Researcher: The target is an acyl-CoA thioesterase from Actinomycetota.

Target sequence: MGGVCSQPAVPQADGWFSWQLRVGFAETDAQRIVHHAEYLVYMEEARCELVRALGVPYKLLEERGVNLVVTRADLIYKAPAVYDDLLRVRTRVGCVRSREVVFEYRIEHADSGRLLVEGVTQHVFVDRDLKAIRAPEWAVSALVHINSD

Starting minibinder: QYYILVNIDFLSLSKKQRKKFKEDSSKRLLEKFGSPNIYDFMAGVSQEEMDEVFNEAYEKVIKESR

Predicted complex (target, then binder):
Amino acid sequence: MGGVCSQPAVPQADGWFSWQLRVGFAETDAQRIVHHAEYLVYMEEARCELVRALGVPYKLLEERGVNLVVTRADLIYKAPAVYDDLLRVRTRVGCVRSREVVFEYRIEHADSGRLLVEGVTQHVFVDRDLKAIRAPEWAVSALVHINSD
Amino acid sequence: QYYILVNIDFLSLSKKQRKKFKEDSSKRLLEKFGSPNIYDFMAGVSQEEMDEVFNEAYEKVIKESR
Repeated sequence: MGGVCSQPAVPQADGWFSWQLRVGFAETDAQRIVHHAEYLVYMEEARCELVRALGVPYKLLEERGVNLVVTRADLIYKAPAVYDDLLRVRTRVGCVRSREVVFEYRIEHADSGRLLVEGVTQHVFVDRDLKAIRAPEWAVSALVHINSD
Repeated sequence: QYYILVNIDFLSLSKKQRKKFKEDSSKRLLEKFGSPNIYDFMAGVSQEEMDEVFNEAYEKVIKESR
């Protein structure tokens, strides 16, 4: 498991990318409810697969001396997930600024489509010394590829 | 519908530290608000009160893991 995702993010007709996971024991408390902070991990894994699908996987960013550092996460919790739920994490690029990129998320029960969590993460492009840098044009081009889906 | 600013430092924790943080934060939620489950009370708790619980749980995990 180790944070490596084995499945790709899949583009959807509505412009979002879809990624799925099965909730395990490790993410839940004694009452089998997913701890609210664990959604950040689900979002991170889905985001990793989104940028891979867009042609700029995190490994490529690192090889080119670039990292994305999360500076803010905003989540709206609507309903809990429990052990063994199949979840769909929908992600998309919200916007890209001079030094920042925003990602948007909707986390749903995969079977029913019930919305559980809405999320937004803010990120800063940094170099290997964790100094803020201007987003490289090759990364911006991949992230802001404008398709009307 | 509830908006909560989640402590992003959780992502920097190891798996062991994450487990400890989750246990401690749930204990603090139970002690302070009467339930370890945020869905039971979060409409009546301010963002500042929620942040305090998670910051204290984070600080404890960092202090104990040093």

Modeller: All structures and effects here are predicted, and none rests on measured binding.

Researcher: What happens if we change binder Tyr2 to Phe, Leu29 to Ala and Tyr39 to Glu?

Modeller: The combination is predicted to be damaging, so the starting design remains our template. In the template, Tyr2 makes a backbone hydrogen bond with target Tyr77, Leu29 grazes target His36, and loop residue Tyr39 lies against target Tyr77, Ala79 and Pro80. The mutant cannot be placed reliably. Glutamate may suit that largely nonpolar patch poorly.

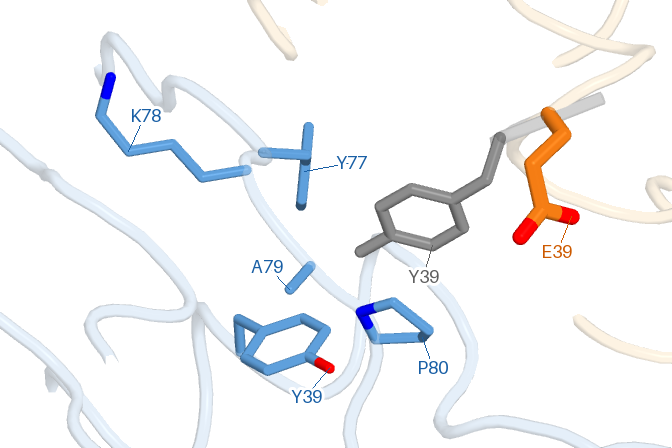
Binder Tyr39 to Glu near target Tyr77, Ala79 and Pro80, with the old side chain gray, the new one orange and target residues blue. Each close-up shows one of several predicted models, with close polar atoms joined by dashes; only those that persist from model to model count as bonds in the text.

Researcher: And Ile4 to Met, Leu11 to Phe and Tyr39 to Leu?

Modeller: The modelled interaction gets weaker, with no dependable arrangement. Ile4, in the binder's strand, normally pairs with the backbone of target Leu75 and touches Tyr77. Leu11, in its first helix, meets target Leu40, Val41 and Glu44. All three replacements are hydrophobic, so shape may matter.

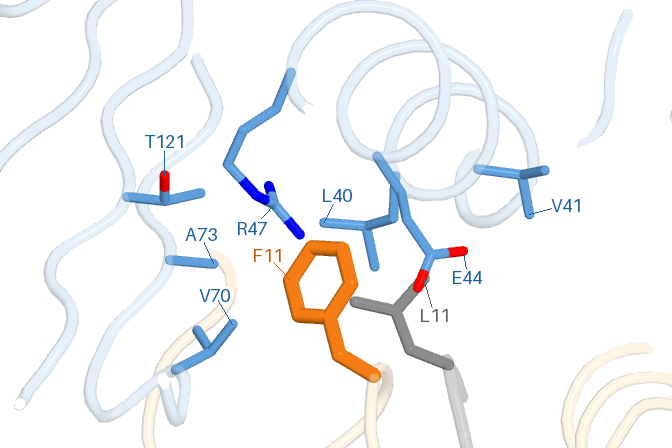
Binder Leu11 to Phe near target Leu40, Val41 and Glu44.

Researcher: What about Tyr3 to Lys alone?

Modeller: It is expected to reduce affinity, and the pose becomes uncertain. The strand loses a ring that rests against target Ile76, a contact this template may depend on.

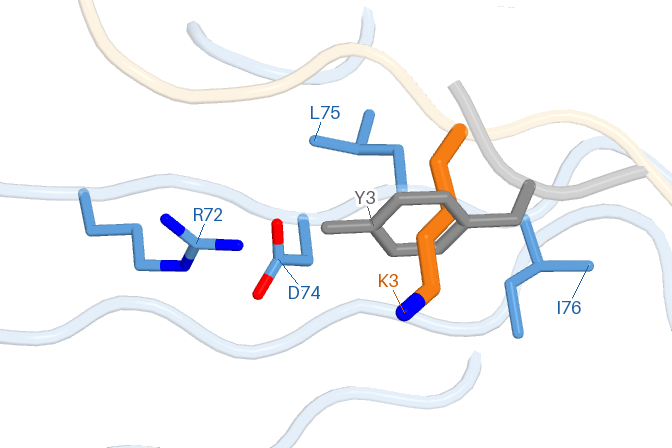
Binder Tyr3 to Lys near target Asp74 and Ile76.

Researcher: How does Phe54 to Val fare?

Modeller: It is predicted to be helpful and becomes the template. Phe54, in the third helix, presses against target His36, whereas valine hardly reaches it. Losing that contact does not itself explain the gain.

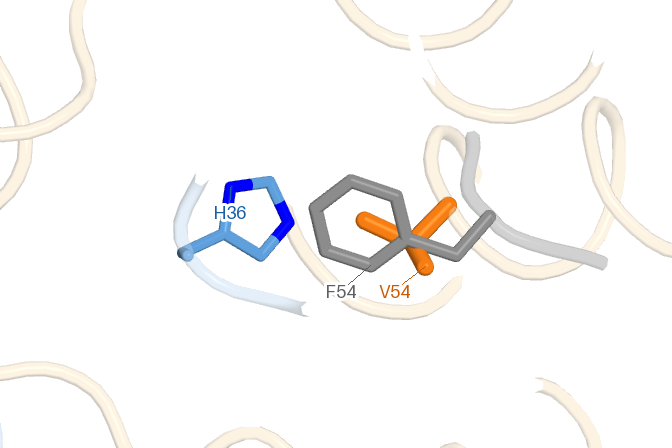
Binder Phe54 to Val beside target His36.

Researcher: What does Lys22 to Met do?

Modeller: The mutant is inferior by the score. From the second helix, lysine hydrogen-bonds to the backbone of target Ala26, touches His35 and forms a salt bridge with Glu38. Methionine keeps only His35, and the lost polar contacts probably cost it here. Elsewhere, binder Tyr39 gains target Ile33, while binder Met42 leaves target Tyr77.

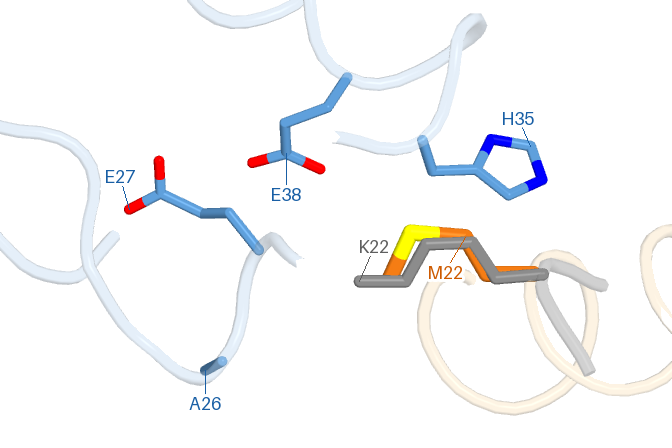
Binder Lys22 to Met near target Ala26, His35 and Glu38.

Researcher: Suppose we combine Leu5 to His with Lys22 to Leu?

Modeller: That is predicted to be very harmful, leaving no trustworthy pose. Strand residue Leu5 only brushes target Ala73 and Asp74. Leucine at 22 cannot reproduce lysine's polar bonds, but either replacement could be responsible.

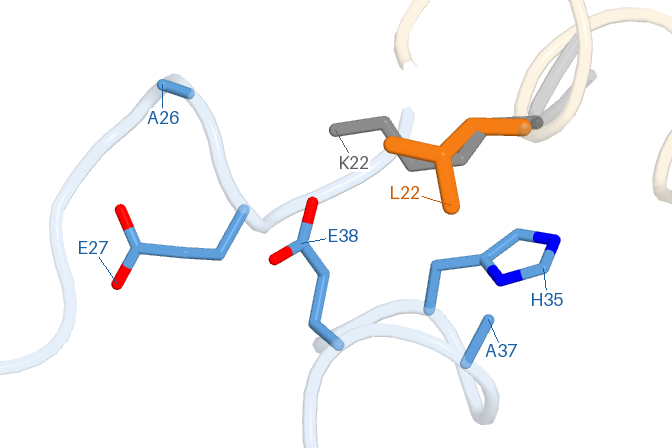
Binder Lys22 to Leu, overlaid on the earlier pose, near target Ala26, His35 and Glu38.

Researcher: What of Tyr2 to Leu, Leu5 to Arg and Phe10 to Tyr?

Modeller: Together they are expected to enhance affinity, and all enter the template. Tyr10, in the first helix, keeps phenylalanine's contacts with target Ala37, Glu38 and Val41, and adds a hydrogen bond to Glu38. Leu2 restores the backbone bond to target Tyr77, which had lapsed in the template. Arg5 reaches target Arg72 despite their like charges, and binder Tyr3 now hydrogen-bonds to target Asp74. No single replacement can take the credit.

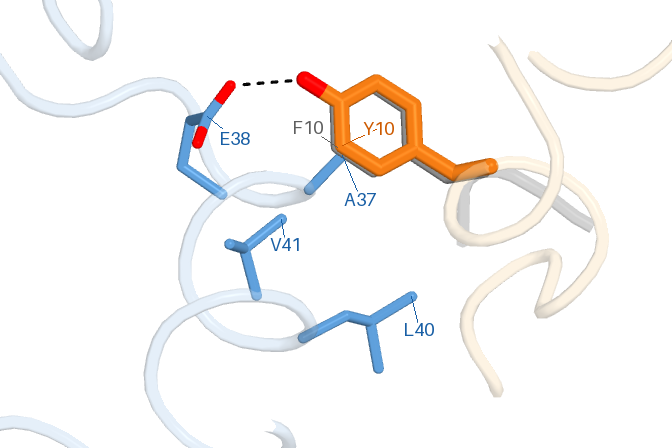
Binder Phe10 to Tyr near target Ala37, Glu38 and Val41.

Researcher: Next, Leu11 to Met, Arg18 to Ile and Tyr39 to Gly?

Modeller: The modelled interaction gets much weaker, and the binder's position is unclear. Arg18, in the second helix, only skims target Val41. Reshaping Leu11 against the target helix and removing Tyr39's entire side chain seem likelier causes.

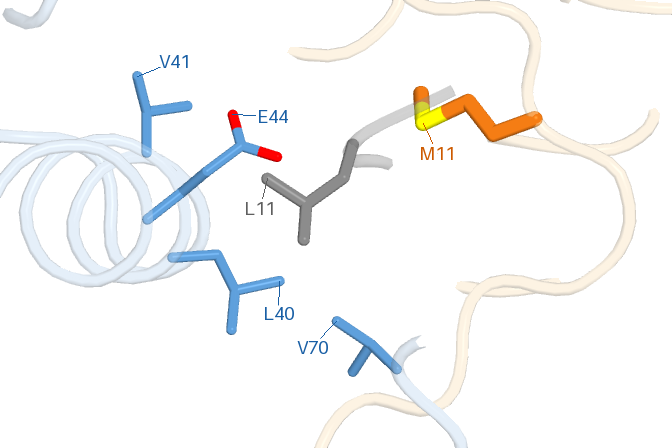
Binder Leu11 to Met, overlaid on the earlier pose, near target Leu40, Val41 and Glu44.

Researcher: How about Gln1 to Ser, Arg5 to Gln and Lys22 to Met?

Modeller: This set is predicted to be advantageous and becomes the template. At the binder's tip, Ser1 keeps target Lys78 but lets go of Ile76. Neutral Gln5 hydrogen-bonds to target Arg72, plausibly relieving repulsion. Met22 gives up lysine's polar bonds but lies along target Glu27, His35 and Glu38, and binder Phe21 meets His35 too. Methionine alone scored lower earlier, so either context matters or the other replacements outweigh it.

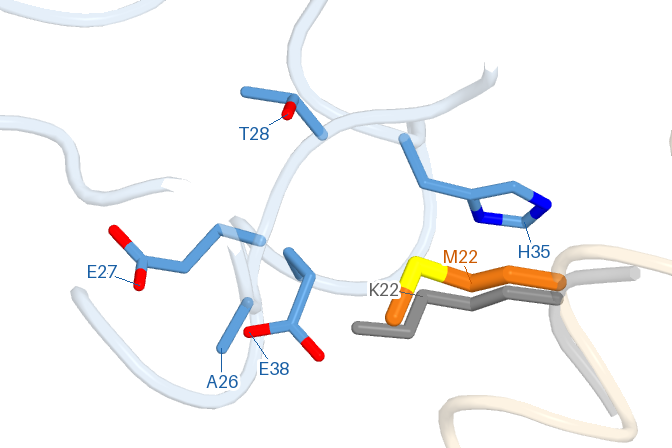
Binder Lys22 to Met near target Glu27, His35 and Glu38.

Researcher: What follows from Leu2 to Phe, Arg18 to His and Ile38 to Val?

Modeller: A large drop in predicted affinity, with no convincing pose. Leu2 pairs with target Tyr77, and Arg18 is peripheral. Loop residue Ile38 contacts target His36 and Tyr77, which the shorter valine might struggle to span.

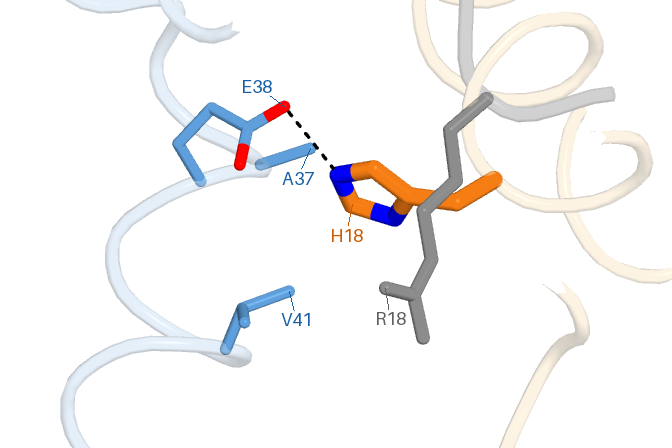
Binder Arg18 to His near target Glu38 and Val41.

Researcher: And Tyr10 to Lys by itself?

Modeller: It is predicted to be severely damaging, and the placement becomes unreliable. Lysine could in principle pair with target Glu38, but a flexible chain apparently cannot replace a ring covering Ala37 and Val41.

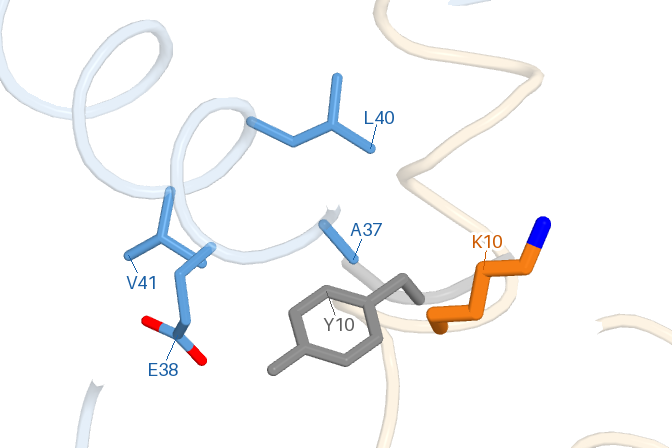
Binder Tyr10 to Lys, overlaid on the earlier pose, near target Ala37, Glu38 and Val41.

Researcher: What about Gln5 to Met, Met22 to Phe and Asn37 to Leu?

Modeller: The mutant is far inferior by the score and lacks a credible pose. Methionine cannot reproduce glutamine's hydrogen bond to target Arg72, and a rigid ring may crowd target His35 and Glu38. Loop residue Asn37 has only marginal contact with target Gln31 and Ile33.

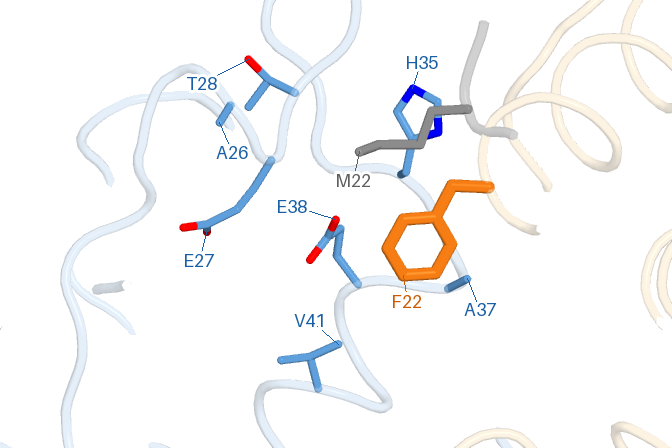
Binder Met22 to Phe near target Glu27, His35 and Glu38.

Researcher: What if the only change is Leu11 to Ser?

Modeller: That is expected to reduce affinity sharply, and no clear arrangement emerges. Small, polar serine presumably cannot cover target Leu40 and Val41 as leucine does. This mutant shows that position 11 matters on its own.

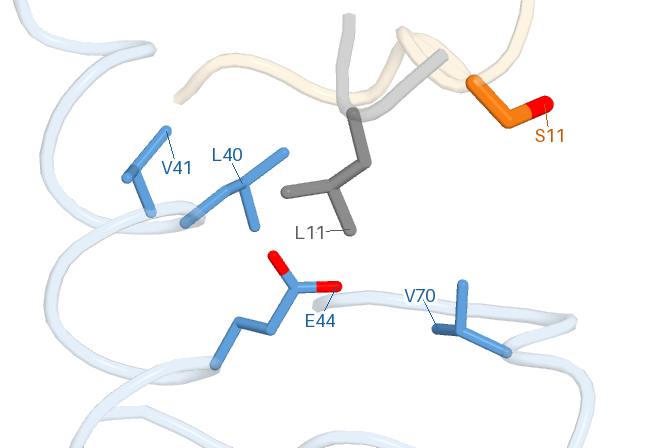
Binder Leu11 to Ser, overlaid on the earlier pose, near target Leu40, Val41 and Glu44.

Researcher: And Leu2 to Glu, Tyr10 to Asp and Leu11 to Val?

Modeller: The modelled interaction weakens greatly, leaving the pose in doubt. Aspartate would put negative charge near target Glu38, valine would shorten the reach toward Leu40, and glutamate alters the strand beside target Tyr77. Their effects cannot be separated.

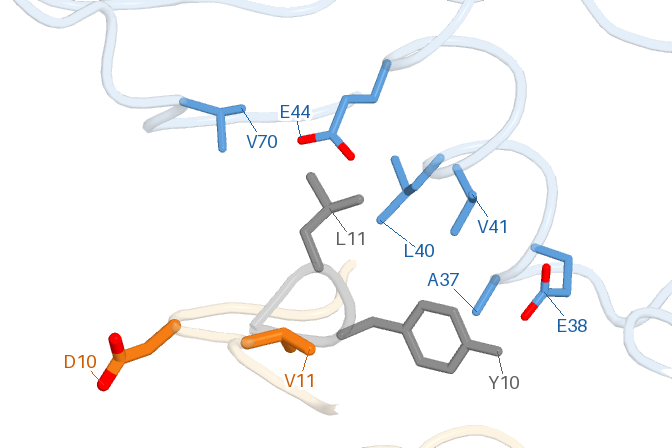
Binder Tyr10 to Asp and Leu11 to Val, overlaid on the earlier pose, near target Glu38, Leu40 and Val41.

Researcher: How do Phe21 to Tyr and Tyr39 to Lys compare with the template?

Modeller: They are predicted to be very harmful. Tyr21, in the second helix, keeps target His35 and adds Ala37. Lys39 retains target Ile33 and Pro80 but loses Tyr77 and Ala79, while binder Met22 loses target Glu27. New contacts from binder Asn37 and Met42 apparently fail to compensate, and the missing ring at 39 is a plausible cause.

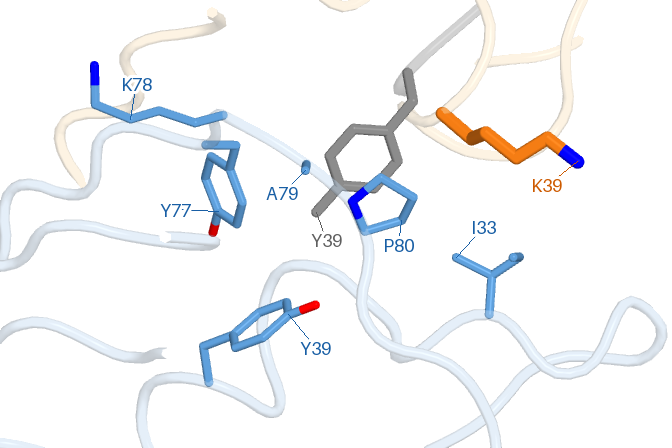
Binder Tyr39 to Lys near target Ile33, Tyr77, Ala79 and Pro80.

Researcher: What about Tyr3 to Lys with Val54 to Gln?

Modeller: The pair is superior by the score, and both carry forward. Lys3 trades tyrosine's hydrogen bonds to target Arg72 and Asp74 for contact with Ile76. Gln54, like valine, scarcely meets target His36, and binder Met42 loses target Tyr77. These contacts do not explain the gain, and Lys3 alone hurt the starting design.

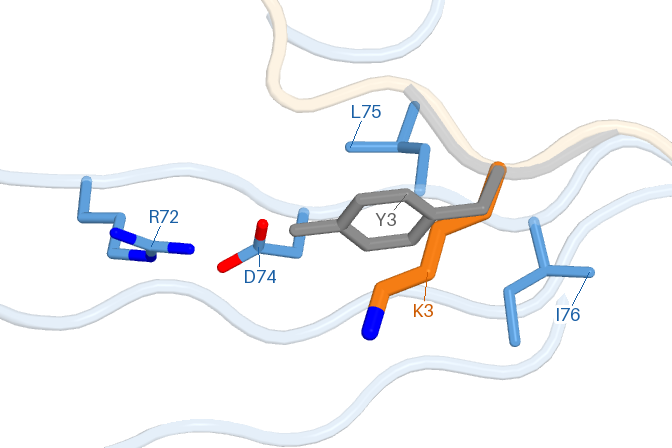
Binder Tyr3 to Lys near target Arg72, Asp74 and Ile76.

Researcher: And Leu11 to Met with Ile38 to Val?

Modeller: Though conservative, they are expected to reduce affinity greatly, and the binder cannot be positioned with confidence. Branched leucine may fit target Leu40 and Val41 better, or isoleucine's extra carbon may be needed at His36 and Tyr77.

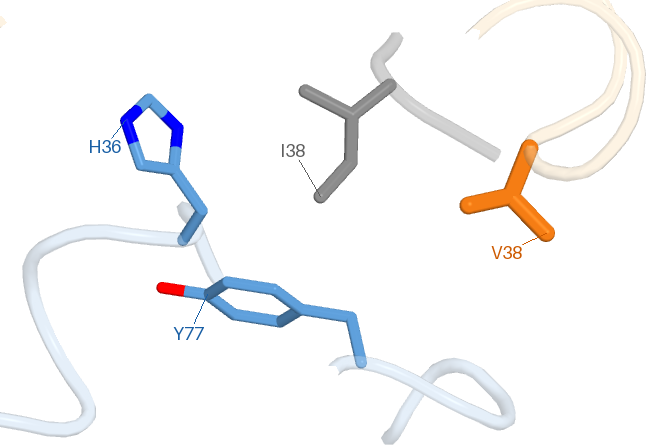
Binder Ile38 to Val, overlaid on the earlier pose, near target His36 and Tyr77.

Researcher: What happens with Met22 to Lys, Gln47 to Glu and Gln54 to Met?

Modeller: The modelled interaction gets weaker. Lys22 recovers its bonds to target Ala26 and Glu38 but loses Glu27. Position 47, in the third helix, has no lasting target contact either way. Met54 leans on target His36, as Phe54 did, and binder Met42 leaves target Lys78. Restoring a salt bridge does not guarantee a gain.

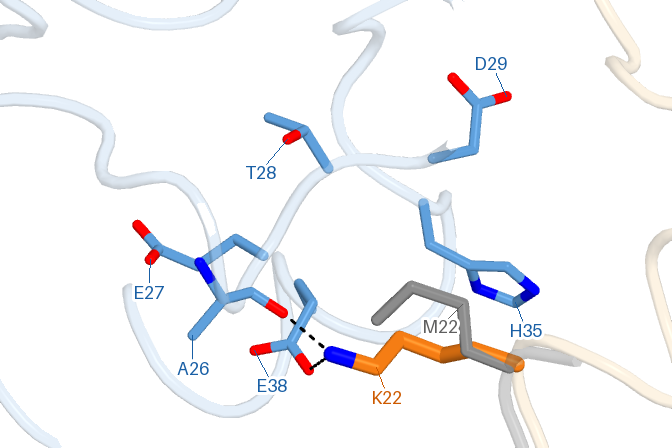
Binder Met22 to Lys near target Ala26, Glu27, His35 and Glu38.

Researcher: And Leu2 to Glu, Lys3 to Met and Leu11 to Glu?

Modeller: These are predicted to be highly damaging, with no reliable pose. The first two alter the strand beside target Tyr77 and Ile76. Glu11 would bring charge onto target Leu40 and Val41, close to Glu44, making it the likeliest cause.

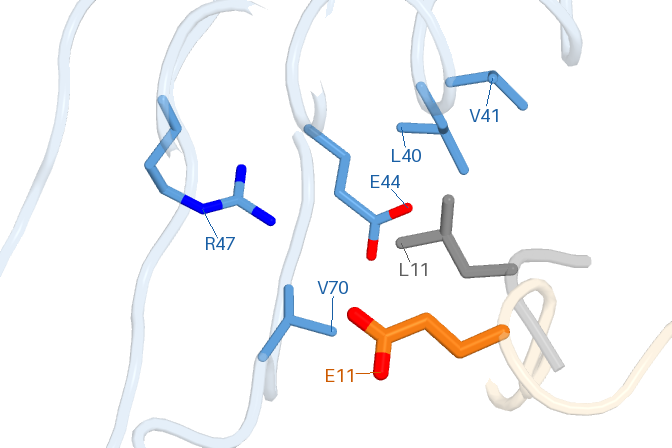
Binder Leu11 to Glu, overlaid on the earlier pose, near target Leu40, Val41 and Glu44.

Researcher: Which design is best overall?

Modeller: The template carrying Ser1, Leu2, Lys3, Gln5, Tyr10, Met22 and Gln54. It is far superior to the start by the score, with a confidently predicted interface.

Final sequence: SLKIQVNIDYLSLSKKQRKKFMEDSSKRLLEKFGSPNIYDFMAGVSQEEMDEVQNEAYEKVIKESR

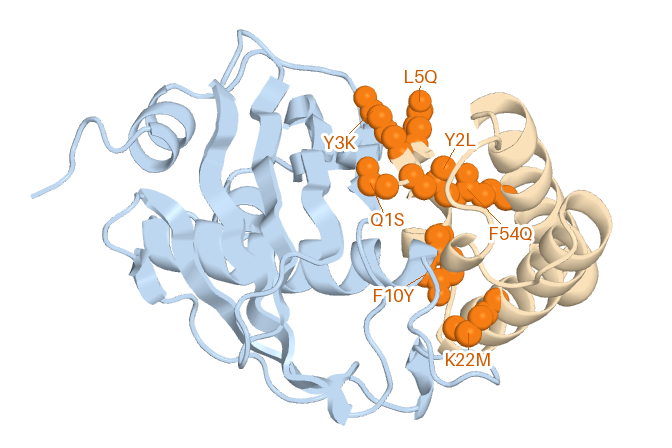
The final complex, with the target pale blue, the binder pale orange and side chains that differ from the start as orange spheres.

Researcher: What does this target want from a binder?

Modeller: The predictions favor a strand whose residues 2, 4 and 6 make backbone bonds to target Tyr77, Leu75 and Ala73, with a neutral polar residue at 5 facing Arg72 and Ile8 against target Val70 to Ala73. Against the target's helix, they favor an aromatic ring at 10, preferably one able to hydrogen-bond to Glu38, and leucine at 11. Phe21, Met22 and Ser25 meet target His35, though the preference at 22 appears to depend on context. Ile38 and Tyr39 seem worth keeping around target Tyr77, but were only changed alongside other residues. Avoid charged residues at 10, small or charged ones at 11, losing the ring at 39, and probably large hydrophobic side chains at 54.